Scientist: A cysteine, one of an adjacent pair in a loop, marks this site on the DSBA oxidoreductase of Aminomonas paucivorans. The target sequence is MYFDFCCPYCYLAQGYLTRMREGTPLEVEWVPWEIAPETPPGGTRRPWRGLDRLRGMGEPVDRPFADLAFTPHTREALQAVEHAKPSGRADALVERLFRGFFAEGRDLGDRKTLLRLAEEAGMERVGLGEALDRGTHLPTLVANDRRAEEELHLEVVPSFLRGGRLLLAGSTTLTFPEFREAFPRLLP

The starting minibinder is NPERYPFRVKQYDEVLETAQELLDSGKMSEEDRAALIEIRDEATSLFNDIVNSTSDEELRRAKIAFAYLLQSQLYNFLMELKEKYS

A model of the two together, with the target as the first chain:
């Protein structure tokens, strides 16, 4: 699944997957794709609009939306996902960071906040902080962005692929009923 | 040049038309009106970045930024306003 933490439909899709994957063999690889790289390091300070529609979509899967006053710079949060993969913490981290921003209004672009949320997801704080300082995962993020845009020609997040083939674009399955109907396309 | 515009140019024109109809209606609160103008103007600025791009990289990034604002906020807000004031 190609995603970014500033995308509300990625947050909803994470909730839909949590509900539907239970009791199935489905494994999800979270592939960071920075869709708003122009966002300054302090984020974009404009209140969100359209939250009532999003709240309606999140209710069936317990994915609430706070009154969002900004859009975070997500680059370090996306690096944290790559850092979590070797230890098997990516699923827990992705959920915790999505809830941290969308449900709690926390700034994923703030290093101290990001490290605390990652620790709550079971990650080791010091090792993550060192990887972020060094930019250890930046080459992987650049490669992910390039592959999404130039090789796969993806137009939207979330995008669900297997073996380089697009199975489902989340923009066509915005509600839980729509996602449930389409979910068999994701199964092996 | 159609090749320089996103495949959503027609969809964007429909969104702008709907936004203008709401703005012209005189039914909206001052707060909702100001908020719609702000996000519409941001979407228009991003669309102009598409039109004015000078490289494939600039065009690609402008398309993604425009699609993100349109899908994540402007469309949803517009649908809420239509329901509230129509």
């Amino acid at each position: 699944m190609y995603f970014d933490f500033c995308c509300p439909y990625c947050y909803l899709a994470q909730g839909y997957l949590t509900r539907m994957r239970e009791g199935t063999p489905l494994e999800v690889e979270w592939v960071p794709w920075e869709i708003a790289p122009e966002t300054p390091p302090g984020g974009t300070r404009r209140p969100w609009r359209g939250l009532d529609r999003l709240r309606g979509m999140g209710e069936p899967v317990d994915r609430p939306f706070a009154d969002l006053a900004f859009t975070p710079h997500t680059r370090e949060a996306l690096q944290a996902v790559e850092h979590a993969k070797p230890s098997g913490r990516a699923d827990a981290l992705v959920e915790r960071l999505f809830r941290g921003f969308f449900a709690e209004g926390r700034d994923l672009g703030d290093r101290k906040t990001l490290l605390r949320l990652a620790e709550e997801a079971g990650m080791e704080r010091v090792g993550l902080g060192e990887a972020l300082d060094r930019g250890t995962h930046l080459p992987t993020l650049v490669a992910n962005d390039r592959r999404a845009e130039e090789e796969l020609h993806l137009e939207v997040v979330p995008s669900f692929l297997r073996g380089g083939r697009l199975l489902l674009a989340g923009s066509t399955t915005l509600t839980f009923p729509e996602f449930r109907e389409a979910f068999p396309r994701l199964l092996p | 040049n159609p090749e320089r515009y996103p495949f959503r140019v027609k969809q964007y024109d429909e969104v702008l038309e709907t936004a203008q109809e709401l703005l012209d209606s005189g039914k909206m609160s001052e707060e909702d009106r100001a908020a719609l103008i702000e996000i519409r103007d941001e979407a228009t600025s991003l669309f102009n970045d598409i039109v004015n791009s000078t490289s494939d990289e600039e065009l690609r990034r402008a398309k993604i930024a425009f699609a993100y604002l349109l899908q994540s906020q402007l469309y949803n807000f517009l649908m809420e306003l239509k329901e509230k004031y129509s």

What holds them together?

Colleague: Mostly the binder's third helix. Its Tyr68 lies against that cysteine, target Cys6, with one flank reaching toward target Glu149 and the other toward Arg53. All the structures and binding outcomes here are computed rather than measured.

Scientist: Say we put R61G+L69P+Q73R into the binder. Arg61 contacts target Glu34, Pro37 and Glu149, Leu69 grazes target Arg46, and Gln73 meets Arg46 and Trp48. Gain, loss or no real change?

Colleague: A large predicted loss, with no reliable pose to inspect. Glycine and proline can both destabilize a helix, and Arg73 would face a positive patch, so any of them could be responsible. The start remains our working design.

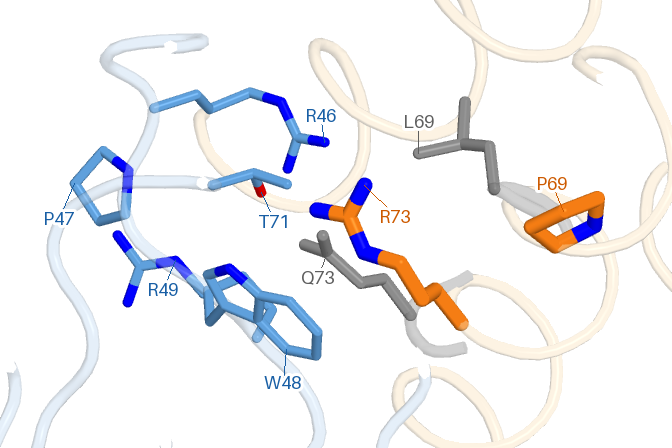
Q73R and L69P laid onto the earlier pose near target Arg46, Trp48 and Arg49, with old side chains gray, new ones orange and target residues blue. Throughout, dashed lines are the polar contacts of just the one model drawn; the description keeps to bonds found in a majority of the models.

Scientist: Can F7L+N48E+Q73S out-bind the working design? Phe7 rests on target Glu155, Asn48 has no steady partner, and Gln73 hydrogen-bonds to target Arg46.

Colleague: No, it is predicted to fall short. Leu7 loses Glu155, Glu48 stays unengaged, Ser73 only brushes target Arg49, and the pose shifts. The smaller side chains at 7 and 73 may lack the reach.

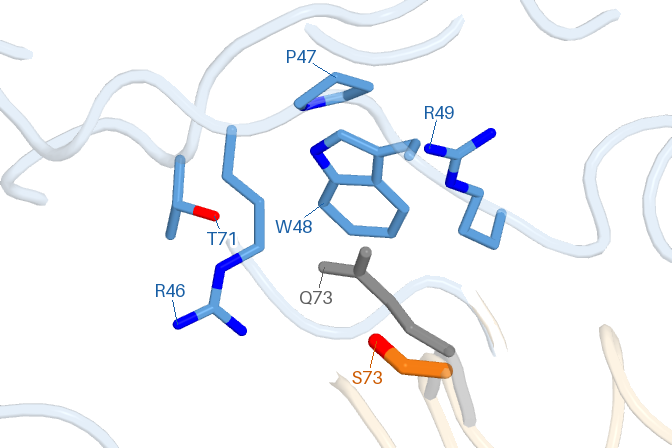
Q73S near target Arg46, Trp48 and Arg49.

Scientist: Glu21, in the binder's first helix, has no lasting target contact. What is your estimate for E21K?

Colleague: It preserves binding, by this estimate. Lys21 is also out of reach, which probably explains why the charge reversal matters so little. We keep Glu21.

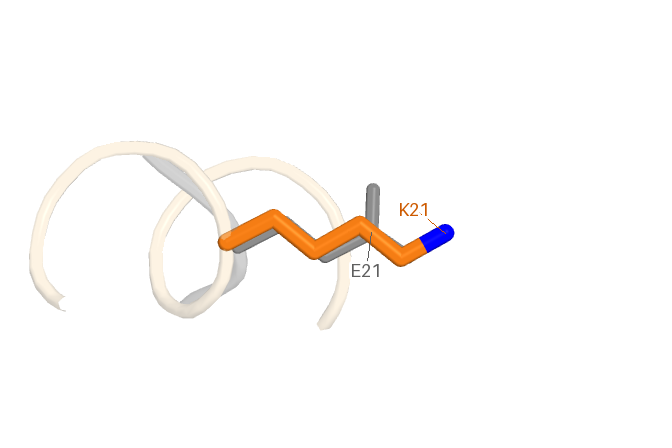
E21K, with no target residue close enough to draw.

Scientist: With R61Q+I64V+F77W, would the complex be more or less stable? Arg61 forms a salt bridge with target Glu149, Ile64 packs against target Ile35 and Glu149, and Phe77 against target Arg49.

Colleague: Less stable, in the prediction. Gln61 only skims target Pro37 and Glu38, Val64 keeps just Ile35, and Trp77 stays on Arg49. Letting go of Glu149 at both 61 and 64 is a plausible cost.

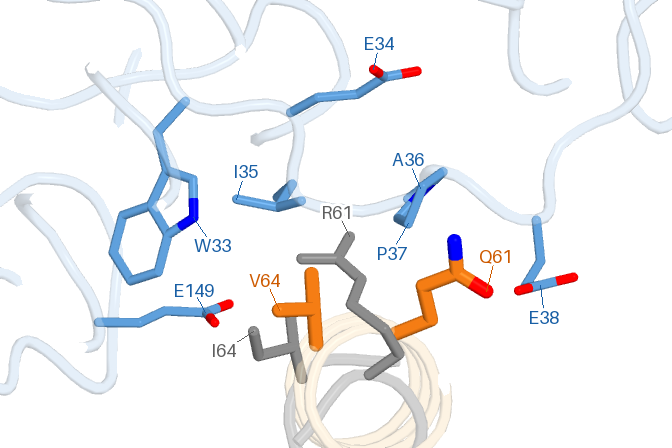
I64V and R61Q near target Ile35, Pro37, Glu38 and Glu149.

Scientist: Leu70 is on the binder's third helix but has no steady target contact. L70Y: good idea or bad for binding?

Colleague: Good idea: predicted affinity rises, and Tyr70 joins the working design. It has no steady target partner either, so the contacts don't explain the gain.

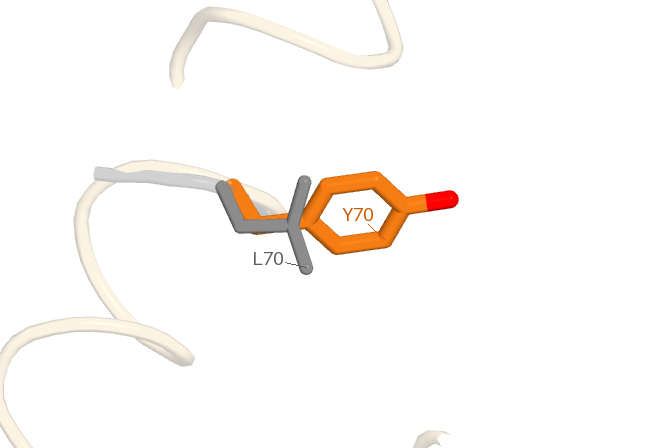
L70Y, with no target residue near enough to show.

Scientist: Say we add S29T+Y68H+Q73A. Ser29 is in a loop free of the target. Tyr68 hydrogen-bonds to the target's Cys6 backbone and packs on Cys6, Ile35 and Ala36, while Gln73 leans on target Trp48. Gain, loss or neither?

Colleague: A large computed loss. His68 keeps Cys6 and Ile35 but gives up Ala36 and the hydrogen bond, perhaps because it is shorter than tyrosine. Ala73 only grazes target Arg46 and Arg49, and Thr29 stays clear. The blame could be shared.

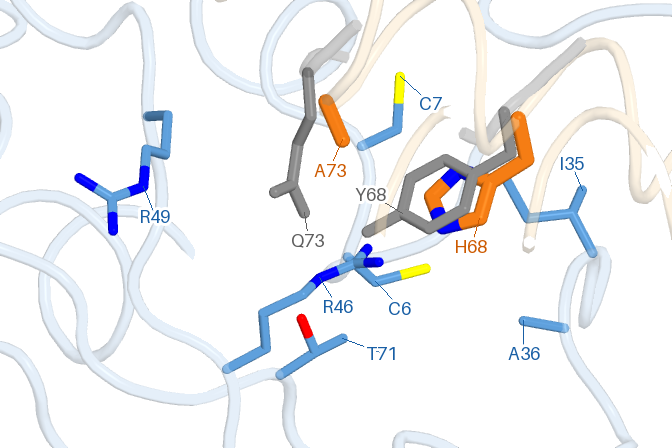
Y68H and Q73A near target Cys6, Ile35, Ala36 and Arg46.

Scientist: Can V15L+A67G+F77W beat the working design? Val15 has no target partner, Ala67 brushes target Glu155 and Val156, and Phe77 lies on target Arg49.

Colleague: Yes, it is predicted to, and all three carry forward. Leu15 and Gly67 make no steady contact, while Trp77 stays on Arg49. A broad indole ring suits an arginine neighbor, but F77W also appeared in a weaker variant, so it can't take the credit alone.

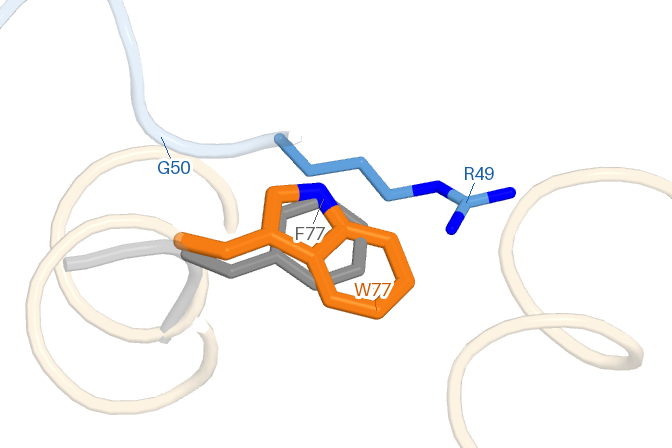
F77W beside target Arg49 and Gly50.

Scientist: Asn1, at the binder's tip, has no regular contact with the target. Do you expect N1M to strengthen, weaken or preserve binding?

Colleague: Weaken it, by this estimate, so Asn1 stays. Met1 makes no steady contact either, and the interface offers no explanation.

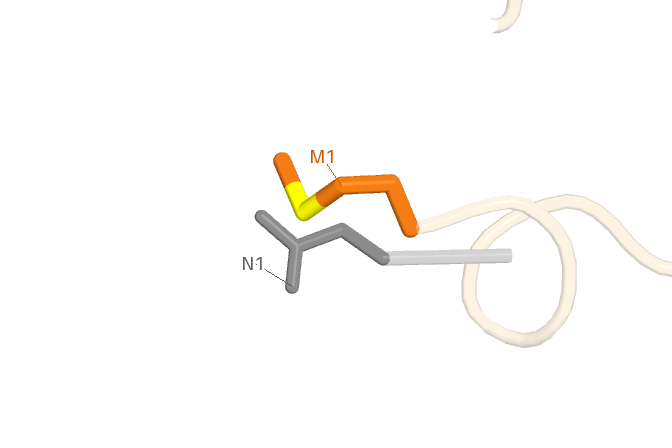
N1M, with no target residue within drawing range.

Scientist: Would R60N+Q71N+N76D make the complex more or less stable? Arg60 meets target Glu149 and His153, and Gln71 target Tyr9 and Thr172. Asn76 hydrogen-bonds to target Tyr9 and Arg53.

Colleague: Less stable, as modelled, although Asp76 gains a salt bridge to Arg53. Asn60 merely packs on Glu149, Asn71 loses Tyr9, and binder Arg61 loses its hold on target Ile35, Pro37 and Glu149. Those losses may outweigh the new charge pair.

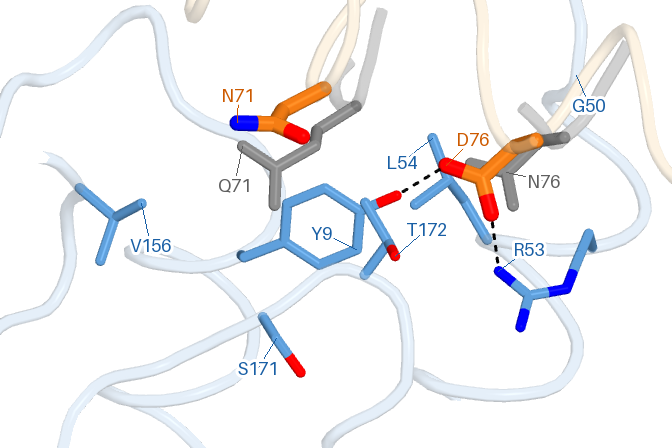
N76D and Q71N near target Tyr9, Arg53 and Thr172.

Scientist: Leu69 only just reaches target Arg46. Is L69R a good or bad idea?

Colleague: Neither, really. Predicted binding holds steady, and we keep leucine. Arg69 packs against Arg46, and binder Glu38 gains a salt bridge to that same arginine. Repulsion between the positive charges may offset the added contact.

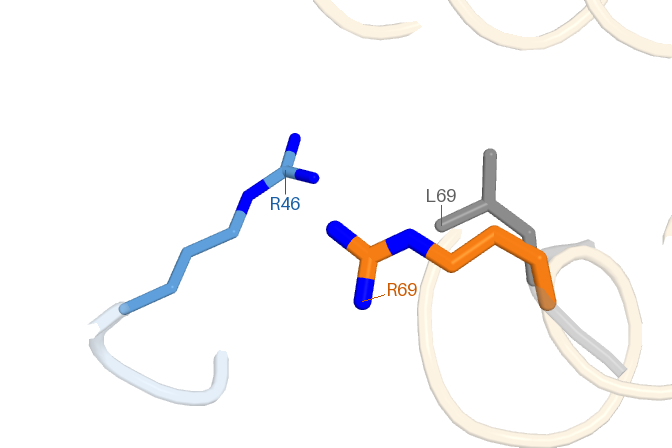
L69R beside target Arg46.

Scientist: Say we introduce E80P. Glu80 packs on target Gly50 and Asp52, and hydrogen-bonds to the backbone of target Leu51, Asp52 and Arg53. Gain, loss or no change?

Colleague: A large predicted loss. Pro80 has no steady target contact. Glutamate probably caps the exposed backbone NH groups at the start of that target helix, despite Asp52's like charge. Proline can't do that, and may also distort the binder's helix.

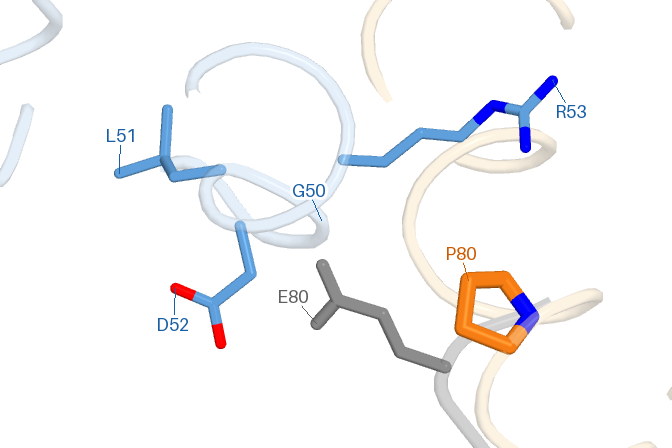
E80P near target Gly50, Leu51, Asp52 and Arg53.

Scientist: Can R61Y+N76Q+E80D outdo the working design? Arg61 holds target Ile35, Pro37 and Glu149, Asn76 sits among target Tyr9, Gly50, Arg53 and Leu54, and Glu80 has those backbone bonds.

Colleague: No, it is predicted to fall far short, and no trustworthy pose emerges. Tyr61 removes a charge, Gln76 is longer and Asp80 shorter. Even conservative swaps might spoil hydrogen-bond geometry, but we can't separate their effects.

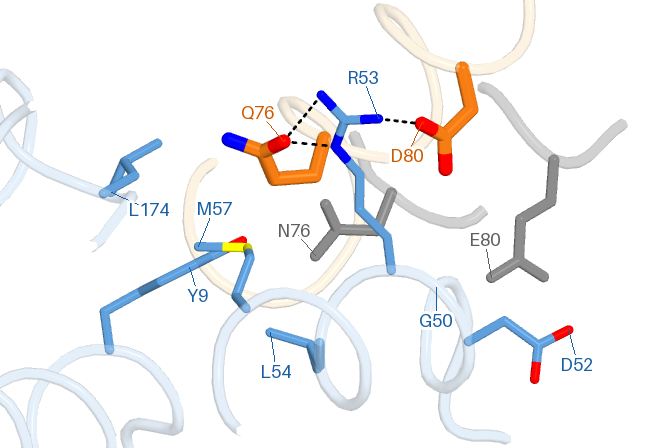
N76Q and E80D near target Tyr9, Gly50, Asp52 and Arg53.

Scientist: What is your estimate for K63I+I64H+N76H? Lys63 forms a salt bridge with target Glu155, and Ile64 packs on target Trp33, Ile35, Glu149 and Glu155. Asn76 still bonds to target Tyr9 and Arg53.

Colleague: It strengthens binding, by this estimate, and becomes the working design. Ile63 loses Glu155, but binder Phe7 and Arg8 take it up. His64 packs on target Trp33, Ile35 and Pro37, and hydrogen-bonds to Glu149 and the Ile35 backbone. His76 packs against and bonds to Tyr9, and reaches the target's Arg49 backbone. Rings that both pack and hydrogen-bond seem to suit these partly polar spots, though no mutation is isolated.

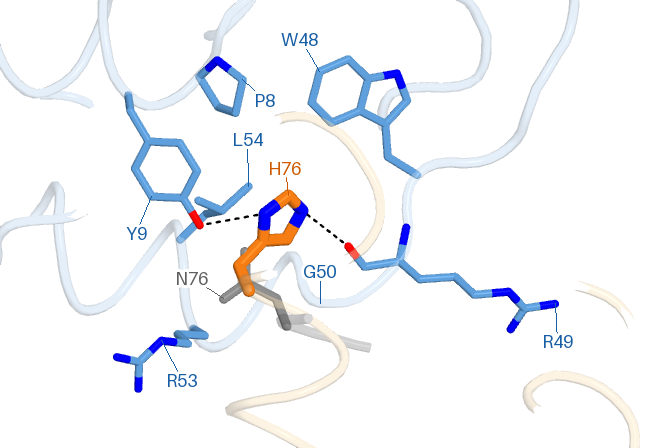
N76H among target Tyr9, Arg49, Gly50, Arg53 and Leu54.

Scientist: With F7Y+E42G+Q73E, is the complex more or less stable? Phe7 lies on target Glu155 and Val156, Glu42 pairs with target Arg46, and Gln73 packs on Arg46 and Trp48.

Colleague: Less stable, by prediction. Tyr7 keeps its partners and Glu73 forms salt bridges with target Arg46 and Arg49, but Gly42 loses Arg46, and binder Arg8 its bridge to Glu155. Glycine may also loosen the second helix, so I wouldn't condemn Glu73 on this evidence.

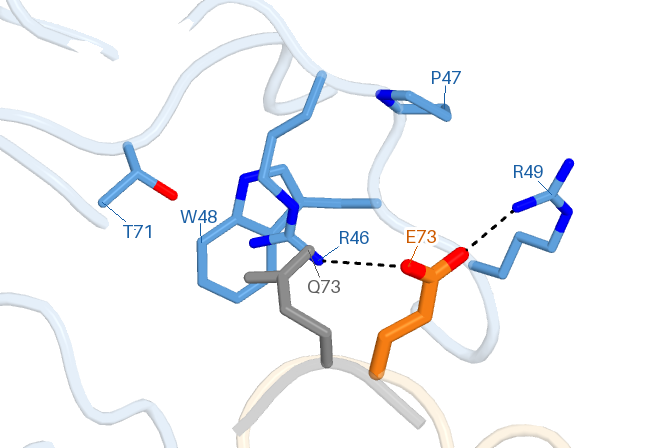
Q73E near target Arg46, Trp48 and Arg49.

Scientist: T54K+H64I+H76N: good idea or bad? Thr54 is in a loop with no target partner. His64 bonds to target Ile35 and Glu149, and His76 to target Tyr9 and Arg49.

Colleague: Bad idea: predicted binding drops sharply. Lys54 stays unengaged, Ile64 packs without hydrogen bonds, and Asn76 bonds to Tyr9 and Arg53 but loses Arg49 and Leu54. Binder Phe7 and Arg8 also lose contacts with Glu155. That supports the histidines together, without ranking them.

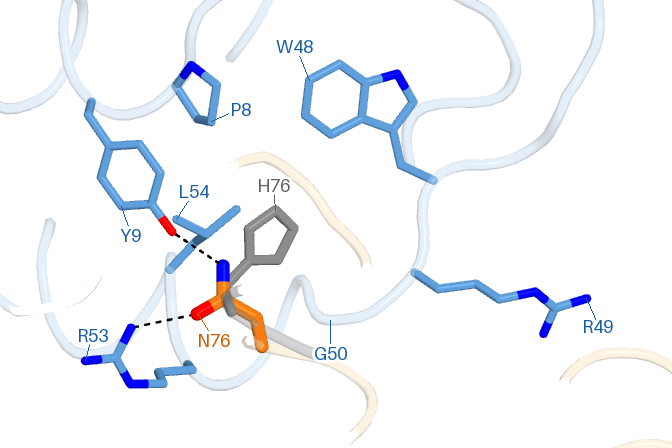
H76N near target Tyr9, Arg49, Gly50 and Arg53.

Scientist: Glu83, late in the binder's third helix, has no steady target contact. Say we make E83M. Gain, loss or neither?

Colleague: No real predicted change, so Glu83 stays. Met83 finds no lasting partner either, suggesting this position lies outside the useful interface.

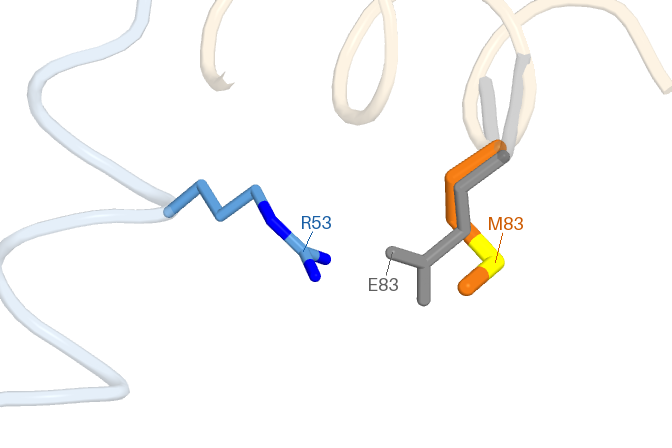
E83M with target Arg53 nearby.

Scientist: Leu69 still just grazes target Arg46. Can L69R beat the working design now that it carries the histidines?

Colleague: No, the prediction is a tie, and leucine remains. Arg69 again packs on Arg46, like charge against like, while binder Gln73 trades Arg46 and Trp48 for a hydrogen bond to target Thr71. The exchanges appear to cancel.

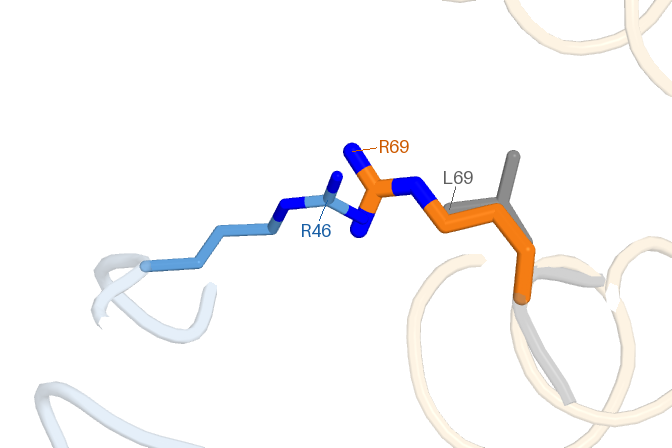
L69R next to target Arg46.

Scientist: How do you estimate F7K+N52S+H76N? Phe7 packs on target Glu155 and Val156, Asn52 has no target partner, and His76 nestles against target Tyr9.

Colleague: It weakens binding greatly, by this estimate. Lys7 hardly reaches Glu155 despite the opposite charge, and binder Arg8 loses its bonds there. Ser52 stays clear, and Asn76 again lacks target Arg49 and Leu54. Both variants restoring Asn76 fare badly, which hints that His76 matters, though each has other mutations.

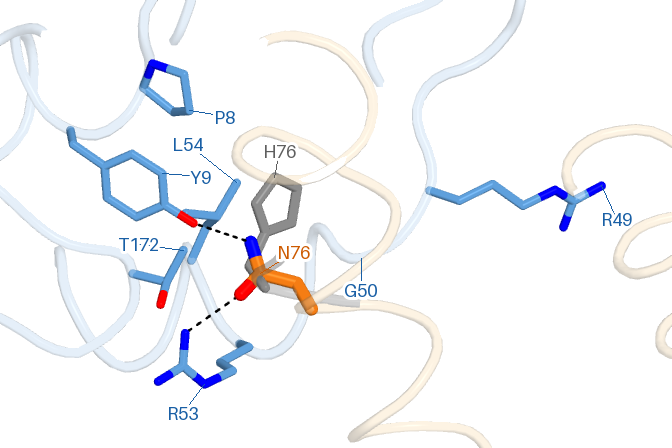
H76N beside target Tyr9, Gly50, Arg53 and Leu54.

Scientist: Which design comes out best overall?

Colleague: The one carrying V15L+K63I+I64H+A67G+L70Y+N76H+F77W, predicted to bind far better than the start, with a confidently modelled interface. Its sequence is NPERYPFRVKQYDELLETAQELLDSGKMSEEDRAALIEIRDEATSLFNDIVNSTSDEELRRAIHAFGYLYQSQLYHWLMELKEKYS

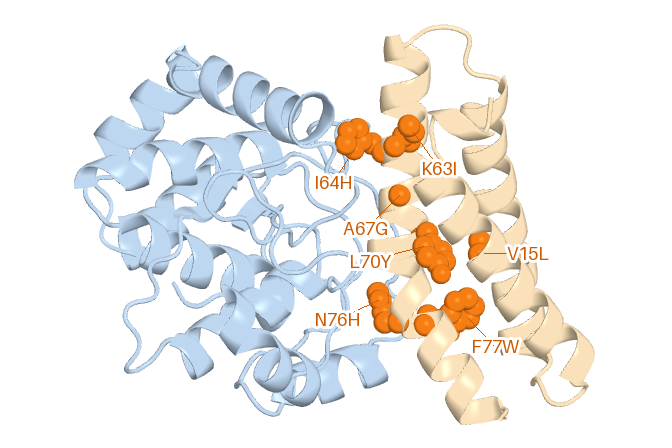
The whole final complex, with the target pale blue, the binder pale orange and side chains that differ from the start as orange spheres.

Scientist: So what does this target want from a binder?

Colleague: The predictions favor an intact helix with rings that both pack and hydrogen-bond: binder His64 at target Ile35 and Glu149, Tyr68 at Cys6, and His76 at Tyr9. They also favor an aromatic at binder position 77 against target Arg49, and glutamate at 80 against the backbone around target Arg53.

At the edges, binder Arg60 and Arg61 face target Asp145, Glu149 and Glu38, binder Phe7 and Arg8 meet target Glu155, and binder Glu42 and Gln73 meet target Arg46. Tyrosine is favored at binder position 70, for reasons the contacts don't reveal.

Avoid proline in the binding helix, and be wary of shortening the contact side chains or removing those arginines, although most of that evidence comes from combined mutations. A new salt bridge is no guarantee of better predicted binding when other contacts are lost along with it.